A tryptophan on one of the target's loops is the landmark of this site, which also takes in a strand bearing two phenylalanines, a pair of tyrosines and several charged side chains. The target is an Immunity protein 43 domain-containing protein from Bacteroidales.

Target sequence: MADLNKYWALKEITERCAPVSIYECVLHTAFYEKDPWSLRPTDHGPWRRGKWERVEFPEELWLISPDRKYKFDLREYYDWFVVSERFLSLLLSMEVQPFVYREVFIVNKKKQSIIESKYYFIKFYLKTDDLIDKEKSVLQLEKTGWVKRIERLCIREDVTWEAFVISPSPISFTLFVSEEFRQRCKGMKLIGIEFSPSEEAGLNRFSFK

Starting minibinder, 76 residues: GYEFELDIDLTDDPDESIKVIAKAMSYIQQLIDEARDMLDDDDDDDDDELREELRNLQKIWDELAELLEEYERRRR

Predicted complex (target, then binder):
Amino acid sequence: MADLNKYWALKEITERCAPVSIYECVLHTAFYEKDPWSLRPTDHGPWRRGKWERVEFPEELWLISPDRKYKFDLREYYDWFVVSERFLSLLLSMEVQPFVYREVFIVNKKKQSIIESKYYFIKFYLKTDDLIDKEKSVLQLEKTGWVKRIERLCIREDVTWEAFVISPSPISFTLFVSEEFRQRCKGMKLIGIEFSPSEEAGLNRFSFK
Amino acid sequence: GYEFELDIDLTDDPDESIKVIAKAMSYIQQLIDEARDMLDDDDDDDDDELREELRNLQKIWDELAELLEEYERRRR
């Protein structure tokens, strides 16, 4: 083979117990019996403002779901990921971009668990937009240097992390993984995820002009 | 002038569209945060332009939040 793909973009796929998205779920700092859906997604409190070390985590995190059962290993929830315990263990076992995590309880509106293992919110917090190889990538930039559009992504060859995000960027919600990480995922038969070449990660359904 | 206008491709599928809207909002919030950090770090001649850009980013965020609310109503 003339070229080897150094990194893969982790993608969500729909399958049994791994829904299209978990954005229907509501996140609360306590179980809210009366109307758990009363809090709008954009009104999730100061602990979601992206600077994790400046915000005190609440004692409890509850994700209240309209679904019956979850077995997915990773799902995006706004600027965080929700991961299974086994996925967290994989991240902790490899040399990955630094992140913070906190257990989340996932229940239905009757406070009945819909999971069989522990789940966690995780947040990658370092500024990593310099991981984009701007010379080899096909980008459209704003005069500030902010990325308006990624037509083809090239990640720098000197990156050594086995998993990371690229933030701030229009692809900050994509977890990039090494081939070694991908192979461990395949051996574990993870649920609700698949992999695509990192070069295609910028083909989003939004961009800026 | 502003060079940052949102171009977003949504469908009638509210679950898929909500993901796209949320991803766009996440990036806009990151840029808002970066703009505020730049304003805190430096007090130079281009502060007015950056403040205008920050107002534009906030406008885009507000538009996305309204759109998100609309798509969530479609799910009921």
């Amino acid at each position: 083979m003339a070229d080897l793909n150094k990194y893969w973009a982790l993608k969500e796929i729909t399958e049994r117990c791994a829904p299209v998205s978990i954005y229907e779920c509501v996140l609360h700092t306590a179980f809210y019996e009366k109307d758990p859906w009363s809090l709008r997604p954009t009104d999730h409190g100061p602990w979601r403002r992206g600077k994790w070390e400046r915000v005190e985590f609440p004692e409890e995190l509850w994700l209240i779901s309209p679904d019956r059962k979850y077995k997915f290993d990773l799902r995006e929830y706004y600027d965080w990921f929700v991961v299974s315990e086994r996925f967290l263990s994989l991240l902790l076992s490899m040399e990955v971009q630094p992140f913070v995590y906190r257990e989340v309880f996932i229940v239905n509106k009757k406070k009945q668990s819909i999971i069989e293992s522990k789940y966690y919110f995780i947040k990658f917090y370092l500024k990593t937009d310099d991981l984009i190889d701007k010379e080899k990538s096909v980008l459209q930039l704003e005069k500030t240097g902010w990325v308006k559009r990624i037509e083809r992504l090239c990640i720098r060859e000197d990156v050594t992390w086995e998993a990371f995000v690229i933030s701030p960027s229009p692809i900050s919600f994509t977890l990039f993984v090494s081939e070694e990480f991908r192979q461990r995922c395949k051996g574990m038969k993870l649920i609700g995820i698949e992999f695509s070449p990192s070069e295609e990660a910028g083909l989003n359904r939004f961009s800026f002009k | 002038g502003y060079e940052f206008e949102l171009d977003i491709d949504l469908t009638d599928d509210p679950d898929e569209s909500i993901k796209v809207i949320a991803k766009a909002m996440s990036y806009i919030q990151q840029l808002i945060d970066e703009a505020r950090d730049m304003l805190d770090d430096d007090d130079d001649d281009d502060d007015d332009e950056l403040r205008e850009e920050l107002r534009n980013l906030q406008k885009i965020w507000d538009e996305l939040a309204e759109l998100l609310e609309e798509y969530e109503r479609r799910r009921r």

The binder's short strand and its flanking loops make backbone hydrogen bonds with target Arg205, Ser207 and Lys209. Its first helix runs from target Tyr23 past Phe206 and Phe208 to that tryptophan, Trp146, while its second helix makes scattered contacts. All structures here are computed, and every statement about binding is a forecast drawn from a modelled interface, not a measurement. Each candidate changes binder residues in the parent, the best design up to that point.

## Candidate 1: position 18

Ile18 to Trp sharply reduces predicted binding. Both side chains lie against target Tyr23 from the first helix, but farther away binder Glu5 loses its backbone bond to target Lys209, and Leu6 leaves target Phe208. The bulky indole may shift the binder enough to loosen its strand.

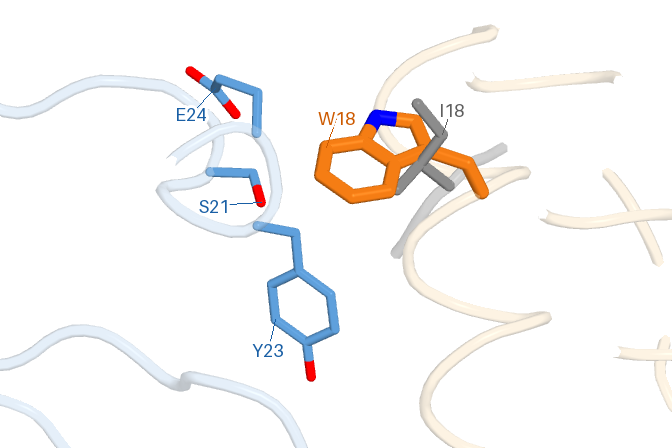
Ile18 to Trp beside target Ser21, Tyr23 and Glu24, with the old side chain gray, the new one orange and target residues blue. Only one of the repeated predictions is pictured each time, with dashes for its possible hydrogen bonds; only those that persist from model to model count as bonds in the text.

## Candidate 2: position 23

With Lys23 to Ile, predicted affinity falls steeply. Isoleucine keeps this first-helix position against target Phe173 and Phe206 but cannot replace lysine's salt bridge to target Glu76. Binder Ile8 also loses target Phe206. The spot appears to need a positive tip as well as a nonpolar stem.

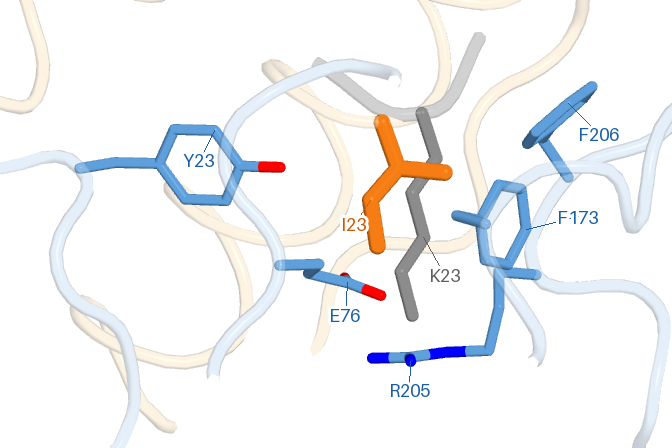
Lys23 to Ile among target Glu76, Phe173 and Phe206.

## Candidate 3: positions 9, 11, 28 and 68

Asp9 to Gln, Thr11 to Trp, Ile28 to Leu and Leu68 to Tyr give a design far inferior by the score. In the loop after the strand, Gln9 keeps the backbone pairing with target Arg205 but gives up the salt bridge, while Trp11 settles against that arginine. Leu28 still meets target Phe208, and Tyr68 adds packing on target Pro41 and a hydrogen bond to target Tyr78. Binder Gln30 and Glu34 lose polar contacts, however, and no single change can be blamed.

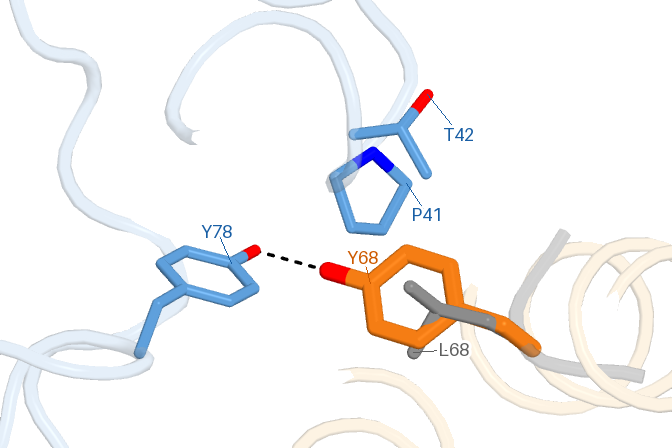
Leu68 to Tyr near target Pro41, Thr42 and Tyr78.

## Candidate 4: position 68

Leu68 to Met improves predicted binding, and this design becomes the parent. The second-helix residue itself only grazes the target, at Pro41 before and Tyr78 now. The gains lie in the first helix, where Met25 and Ser26 come against target Tyr78 and Ser26 hydrogen-bonds to the backbone of target Asp79. Flexible, unbranched methionine may let that helix seat more closely.

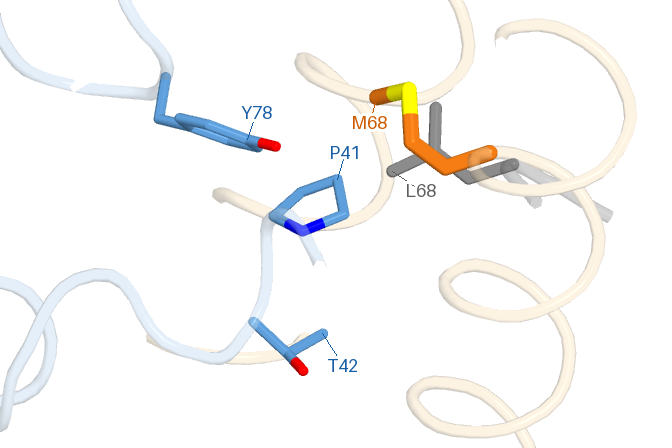
Leu68 to Met near target Pro41, Thr42 and Tyr78.

## Candidate 5: positions 3, 20, 33 and 61

Glu3 to Lys, Val20 to Ile, Asp33 to Gln and Trp61 to Thr leave predicted binding about unchanged, so the parent stays. Lys3 remains at the fringe. Binder Ile20 keeps target Arg205 but loses Phe206, Gln33 gains target Trp52, and Thr61 no longer reaches target Thr42. These gains and losses may cancel, or each may matter little.

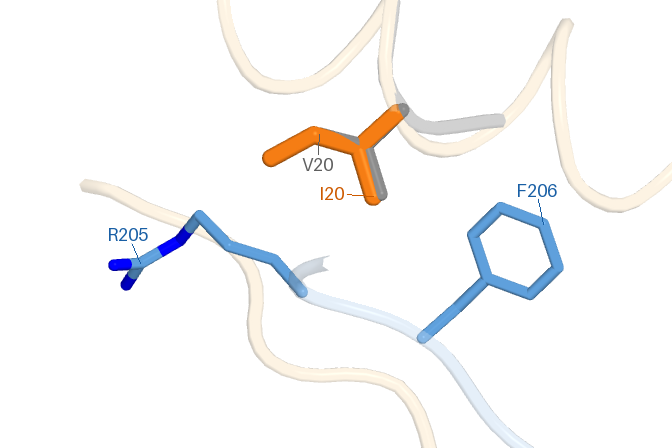
Binder Val20 to Ile beside target Arg205 and Phe206.

## Candidate 6: position 61

After Trp61 to Tyr, predicted affinity holds about level. The tryptophan rests on target Thr42, whereas the smaller ring only brushes target His44. Together with the threonine just tried, this suggests that the second helix gains little from that contact.

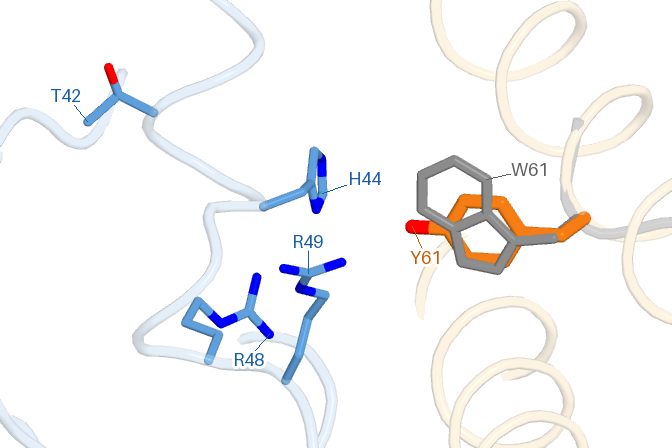
Trp61 to Tyr with target Thr42, His44, Arg48 and Arg49.

## Candidate 7: positions 7, 20, 35 and 69

Asp7 to Asn, Val20 to Ile, Ala35 to Glu and Glu69 to Arg make the design less likely to bind, by the model. Asn7 preserves the strand's backbone bond to target Ser207, and Glu35 leans on target Trp146. However, Ile20 again loses target Phe206, Arg69 brings a positive charge near target Arg40, and binder Lys23 parts from target Glu76 and Phe206. Repulsion and the broken salt bridge are both plausible causes.

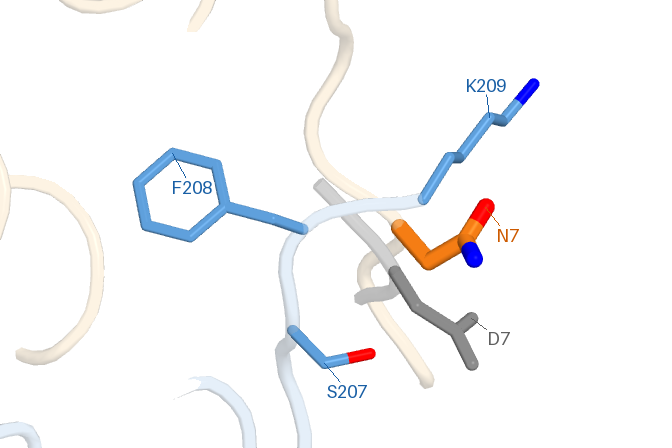
Asp7 to Asn alongside target Ser207, Phe208 and Lys209.

## Candidate 8: positions 19, 26, 66 and 69

With Lys19 to Tyr, Ser26 to Pro, Glu66 to Phe and Glu69 to Gln, predicted binding is greatly reduced. Tyr19 retains target Tyr23 but forfeits lysine's salt bridge to target Glu12 and its hydrogen bond to the backbone of target Val20. Pro26 touches target Tyr78 and Asp79 without serine's hydrogen bond, and proline tends to disrupt a helix. Binder positions 66 and 69 have no lasting target contact, so the first-helix changes are the likelier causes.

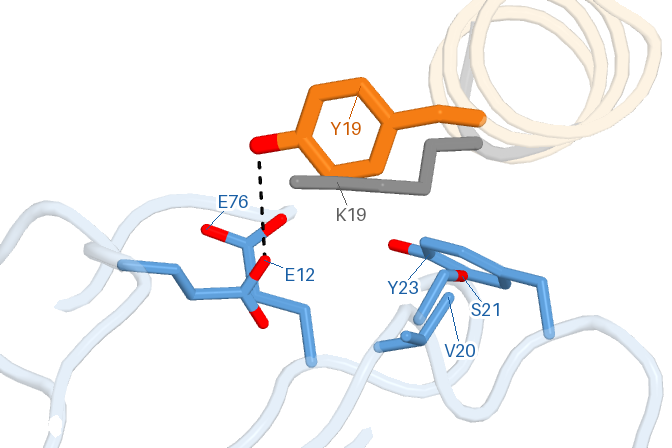
Lys19 to Tyr among target Glu12, Val20, Ser21 and Tyr23.

## Candidate 9: positions 2, 4, 9 and 37

Tyr2 to Ser, Phe4 to Trp, Asp9 to Gln and Asp37 to Tyr yield a design comparable to the parent by the score. In the opening loop, Ser2 lets go of target Trp146, while Trp4 keeps the phenylalanine's partners, including target Trp146 and Phe208. Gln9 and Tyr37 give up salt bridges to target Arg205 and Lys51, respectively. Those bridges look dispensable here, so Gln9 alone probably does not explain candidate 3.

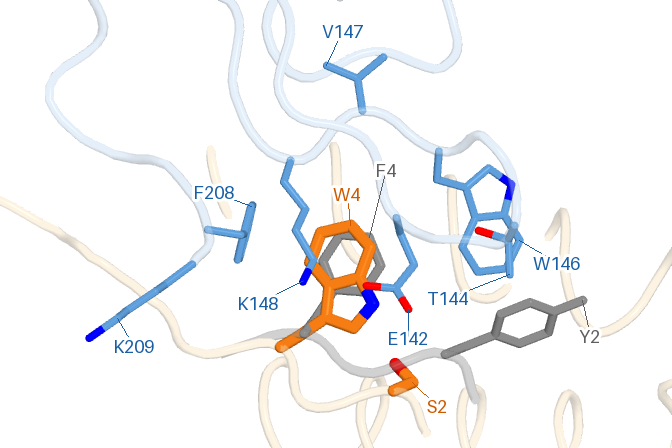
Phe4 to Trp and Tyr2 to Ser near target Glu142, Trp146, Lys148 and Phe208.

## Candidate 10: positions 6, 15, 35 and 61

Leu6 to Gln, Asp15 to Glu, Ala35 to Val and Trp61 to Arg bring a large fall in predicted affinity. Leucine fits against target Phe206 and Phe208, and polar glutamine holds neither. Glu15 stays on target Val20 but approaches the like charge of target Glu24, while Val35 and Arg61 make no stable target contact. The binder shifts and loses backbone bonds to target Arg205 and Lys209, possibly because its strand has lost a hydrophobic anchor.

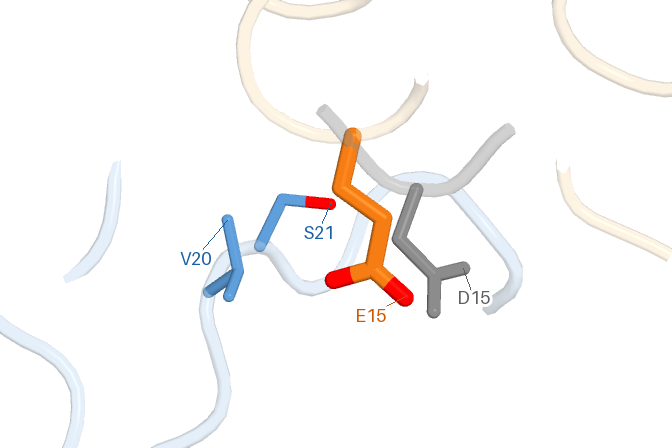
Asp15 to Glu beside target Val20 and Ser21.

## Candidate 11: position 34

Glu34 to Val leaves the design about as likely to bind, by the model. This first-helix glutamate forms a salt bridge with target Lys127 and lies against target Trp146 and Pro168; valine only skims target Trp52 and Pro168. Binder Gln30 gains contact with Trp52, which may offset the loss.

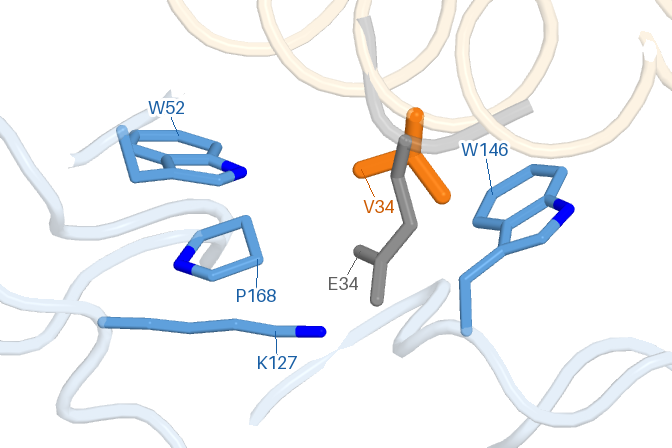
Glu34 to Val with target Trp52, Lys127, Trp146 and Pro168.

## Candidate 12: positions 5, 15, 35 and 69

The combination of Glu5 to Ile, Asp15 to Asn, Ala35 to Val and Glu69 to Gln is inferior by the score. Ile5 keeps the backbone bond to target Lys209 and adds packing there, and Val35 meets target Trp146. Asn15 draws back from target Val20, and Gln69 just reaches target Arg40. The contacts do not clearly explain the decline.

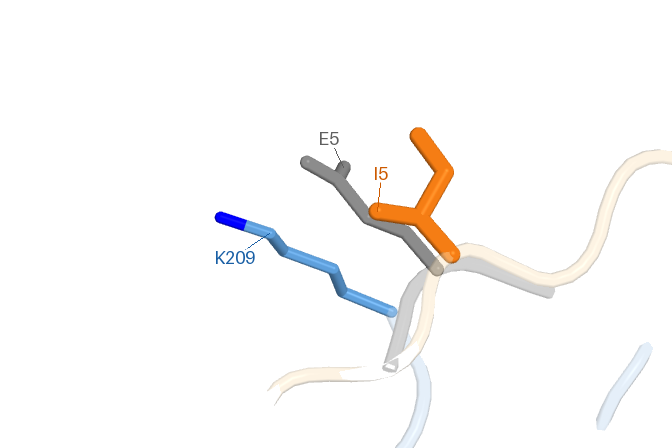
Glu5 to Ile next to target Lys209.

## Candidate 13: positions 23, 26, 34 and 69

With Lys23 to Arg, Ser26 to Met, Glu34 to Val and Glu69 to Asp, predicted affinity rises, and all four changes join Met68 in the new parent. Arg23 keeps the salt bridge to target Glu76 and the contacts with target Phe173 and Phe206, and now also packs against Glu76. Met26 stays on target Tyr78, though without serine's bond to target Asp79. Val34 trades the bridge to target Lys127 for contact with target Trp52, where binder Gln30 and Asp33 join it. Asp69 remains off the interface.

Arginine's broad charged group and the packing around Trp52 may both help. No change can take sole credit, and Val34 alone made no clear difference.

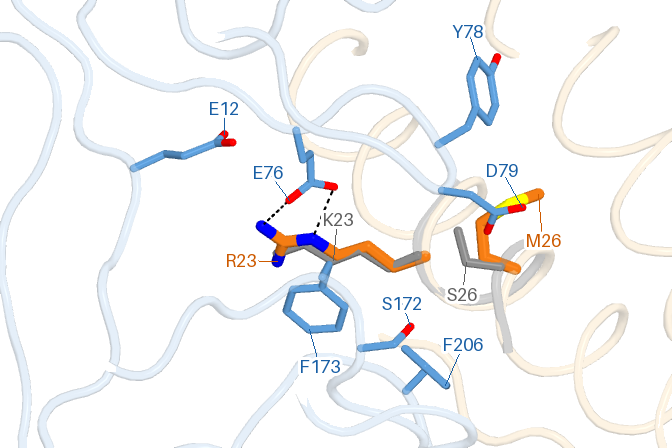
Lys23 to Arg and Ser26 to Met among target Glu76, Tyr78, Asp79, Phe173 and Phe206.

## Candidate 14: position 72

Glu72 to Leu leaves predicted binding essentially unchanged. The glutamate, late in the second helix, has no persistent target partner, and leucine makes only glancing contact with target Tyr23, Glu24 and Tyr78. It probably sits too far out to bury much nonpolar surface.

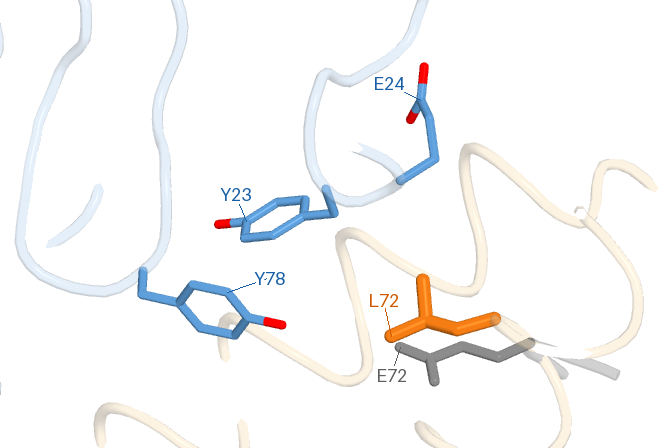
Glu72 to Leu near target Tyr23, Glu24 and Tyr78.

## Candidate 15: positions 4, 7, 22 and 53

Phe4 to Ile, Asp7 to Ser, Ala22 to Val and Glu53 to Asp together are on a par with the parent by the score. Ile4 keeps target Phe208 and adds Trp146, and Val22 keeps target Tyr23 and Tyr78. Ser7 loses packing on target Lys209 but retains the bond to target Ser207, which uses only backbone atoms. The shorter Asp53 gives up target Thr144 and Trp146 and sits near target Glu142, with no evident net cost.

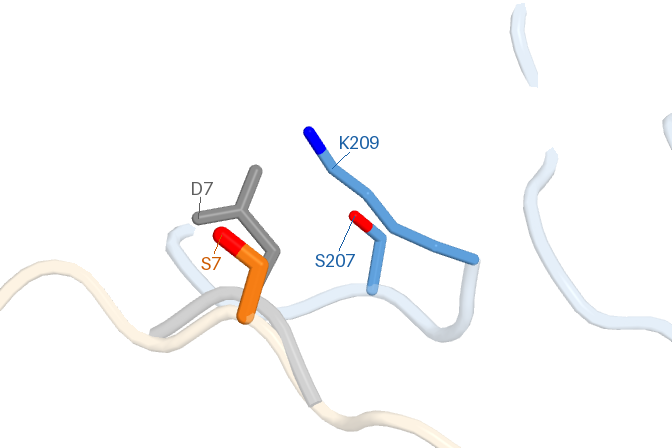
Asp7 to Ser alongside target Ser207 and Lys209.

## Candidate 16: position 66

With Glu66 to Asp, predicted affinity stays about the same. Neither side chain engages the target from this second-helix position, and the negative charge is preserved, so the interface presumably feels little difference.

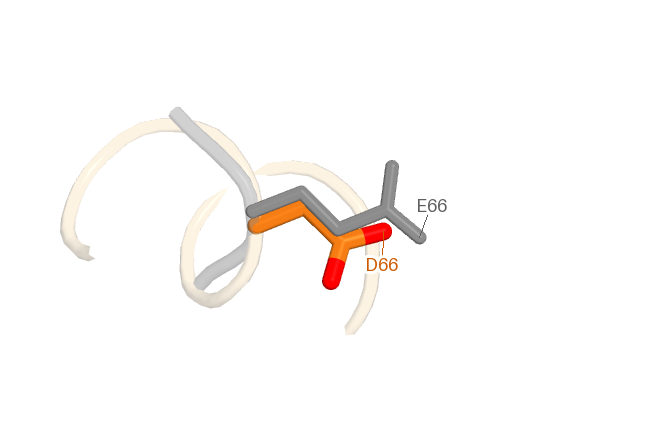
Glu66 to Asp, with no target residue close enough to draw.

## Candidate 17: positions 6, 16, 22 and 31

Leu6 to Phe, Glu16 to Gln, Ala22 to Lys and Leu31 to Ile reduce predicted binding. Phe6 keeps target Phe208 but loses Phe206, and Gln16 moves from target Val20 to Arg205. Lys22 adds a hydrogen bond to target Tyr78, and Ile31 stays on target Trp146. Binder Tyr27 also leaves Phe206, and Asp9 loses its salt bridge to target Arg205. Poorer packing around Phe206 is a reasonable explanation, though no change is isolated.

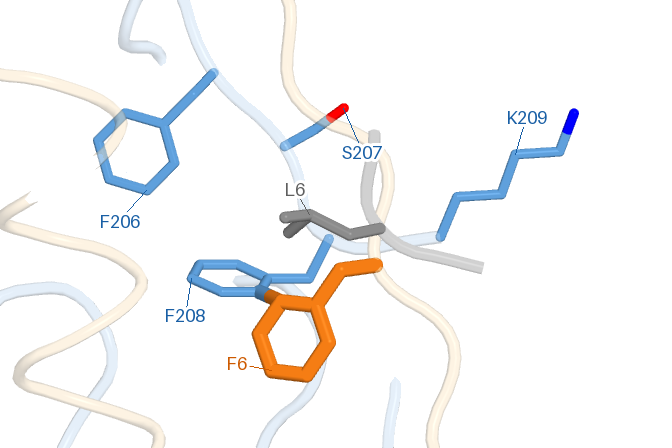
Leu6 to Phe beside target Phe206, Ser207, Phe208 and Lys209.

## The best design and what the target favors

Candidate 13 is the best design overall and is superior to the start by the score. It carries Lys23 to Arg, Ser26 to Met, Glu34 to Val, Leu68 to Met and Glu69 to Asp.

Final sequence: GYEFELDIDLTDDPDESIKVIARAMMYIQQLIDVARDMLDDDDDDDDDELREELRNLQKIWDELAELMDEYERRRR

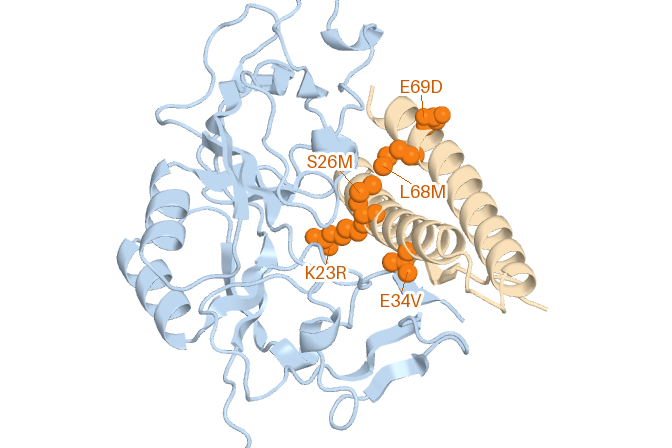
The whole final complex, with the target pale blue, the binder pale orange and side chains that differ from the start as orange spheres.

The predictions favor a binder whose backbone at positions 5, 7 and 9 pairs with target Lys209, Ser207 and Arg205, with hydrophobic side chains at 4, 6 and 8 covering target Phe206 and Phe208. Position 4 accepts several large nonpolar residues. Leucine looks safest at 6, although its replacements come only in combinations.

Along the first helix, they favor long, positive side chains at 19 and 23, facing target Glu12 and Glu76 while lying against aromatic rings. The best design also sets Ile18 on target Tyr23, Met26 on target Tyr78, Leu31 on target Trp146 and Val34 on target Trp52. Binder Tyr27 and Gln30 supply both packing and hydrogen bonds, but no candidate changes them. In the second helix, methionine is favored at 68, apparently for an indirect effect, while 61, 66 and 72 allow some variation.

The predictions weigh most clearly against a bulky tryptophan at 18 and an uncharged isoleucine at 23. With less certainty, they also discourage removing the charge at 19, placing proline at 26, making position 6 polar, or bringing like charges close to target Glu24 or Arg40.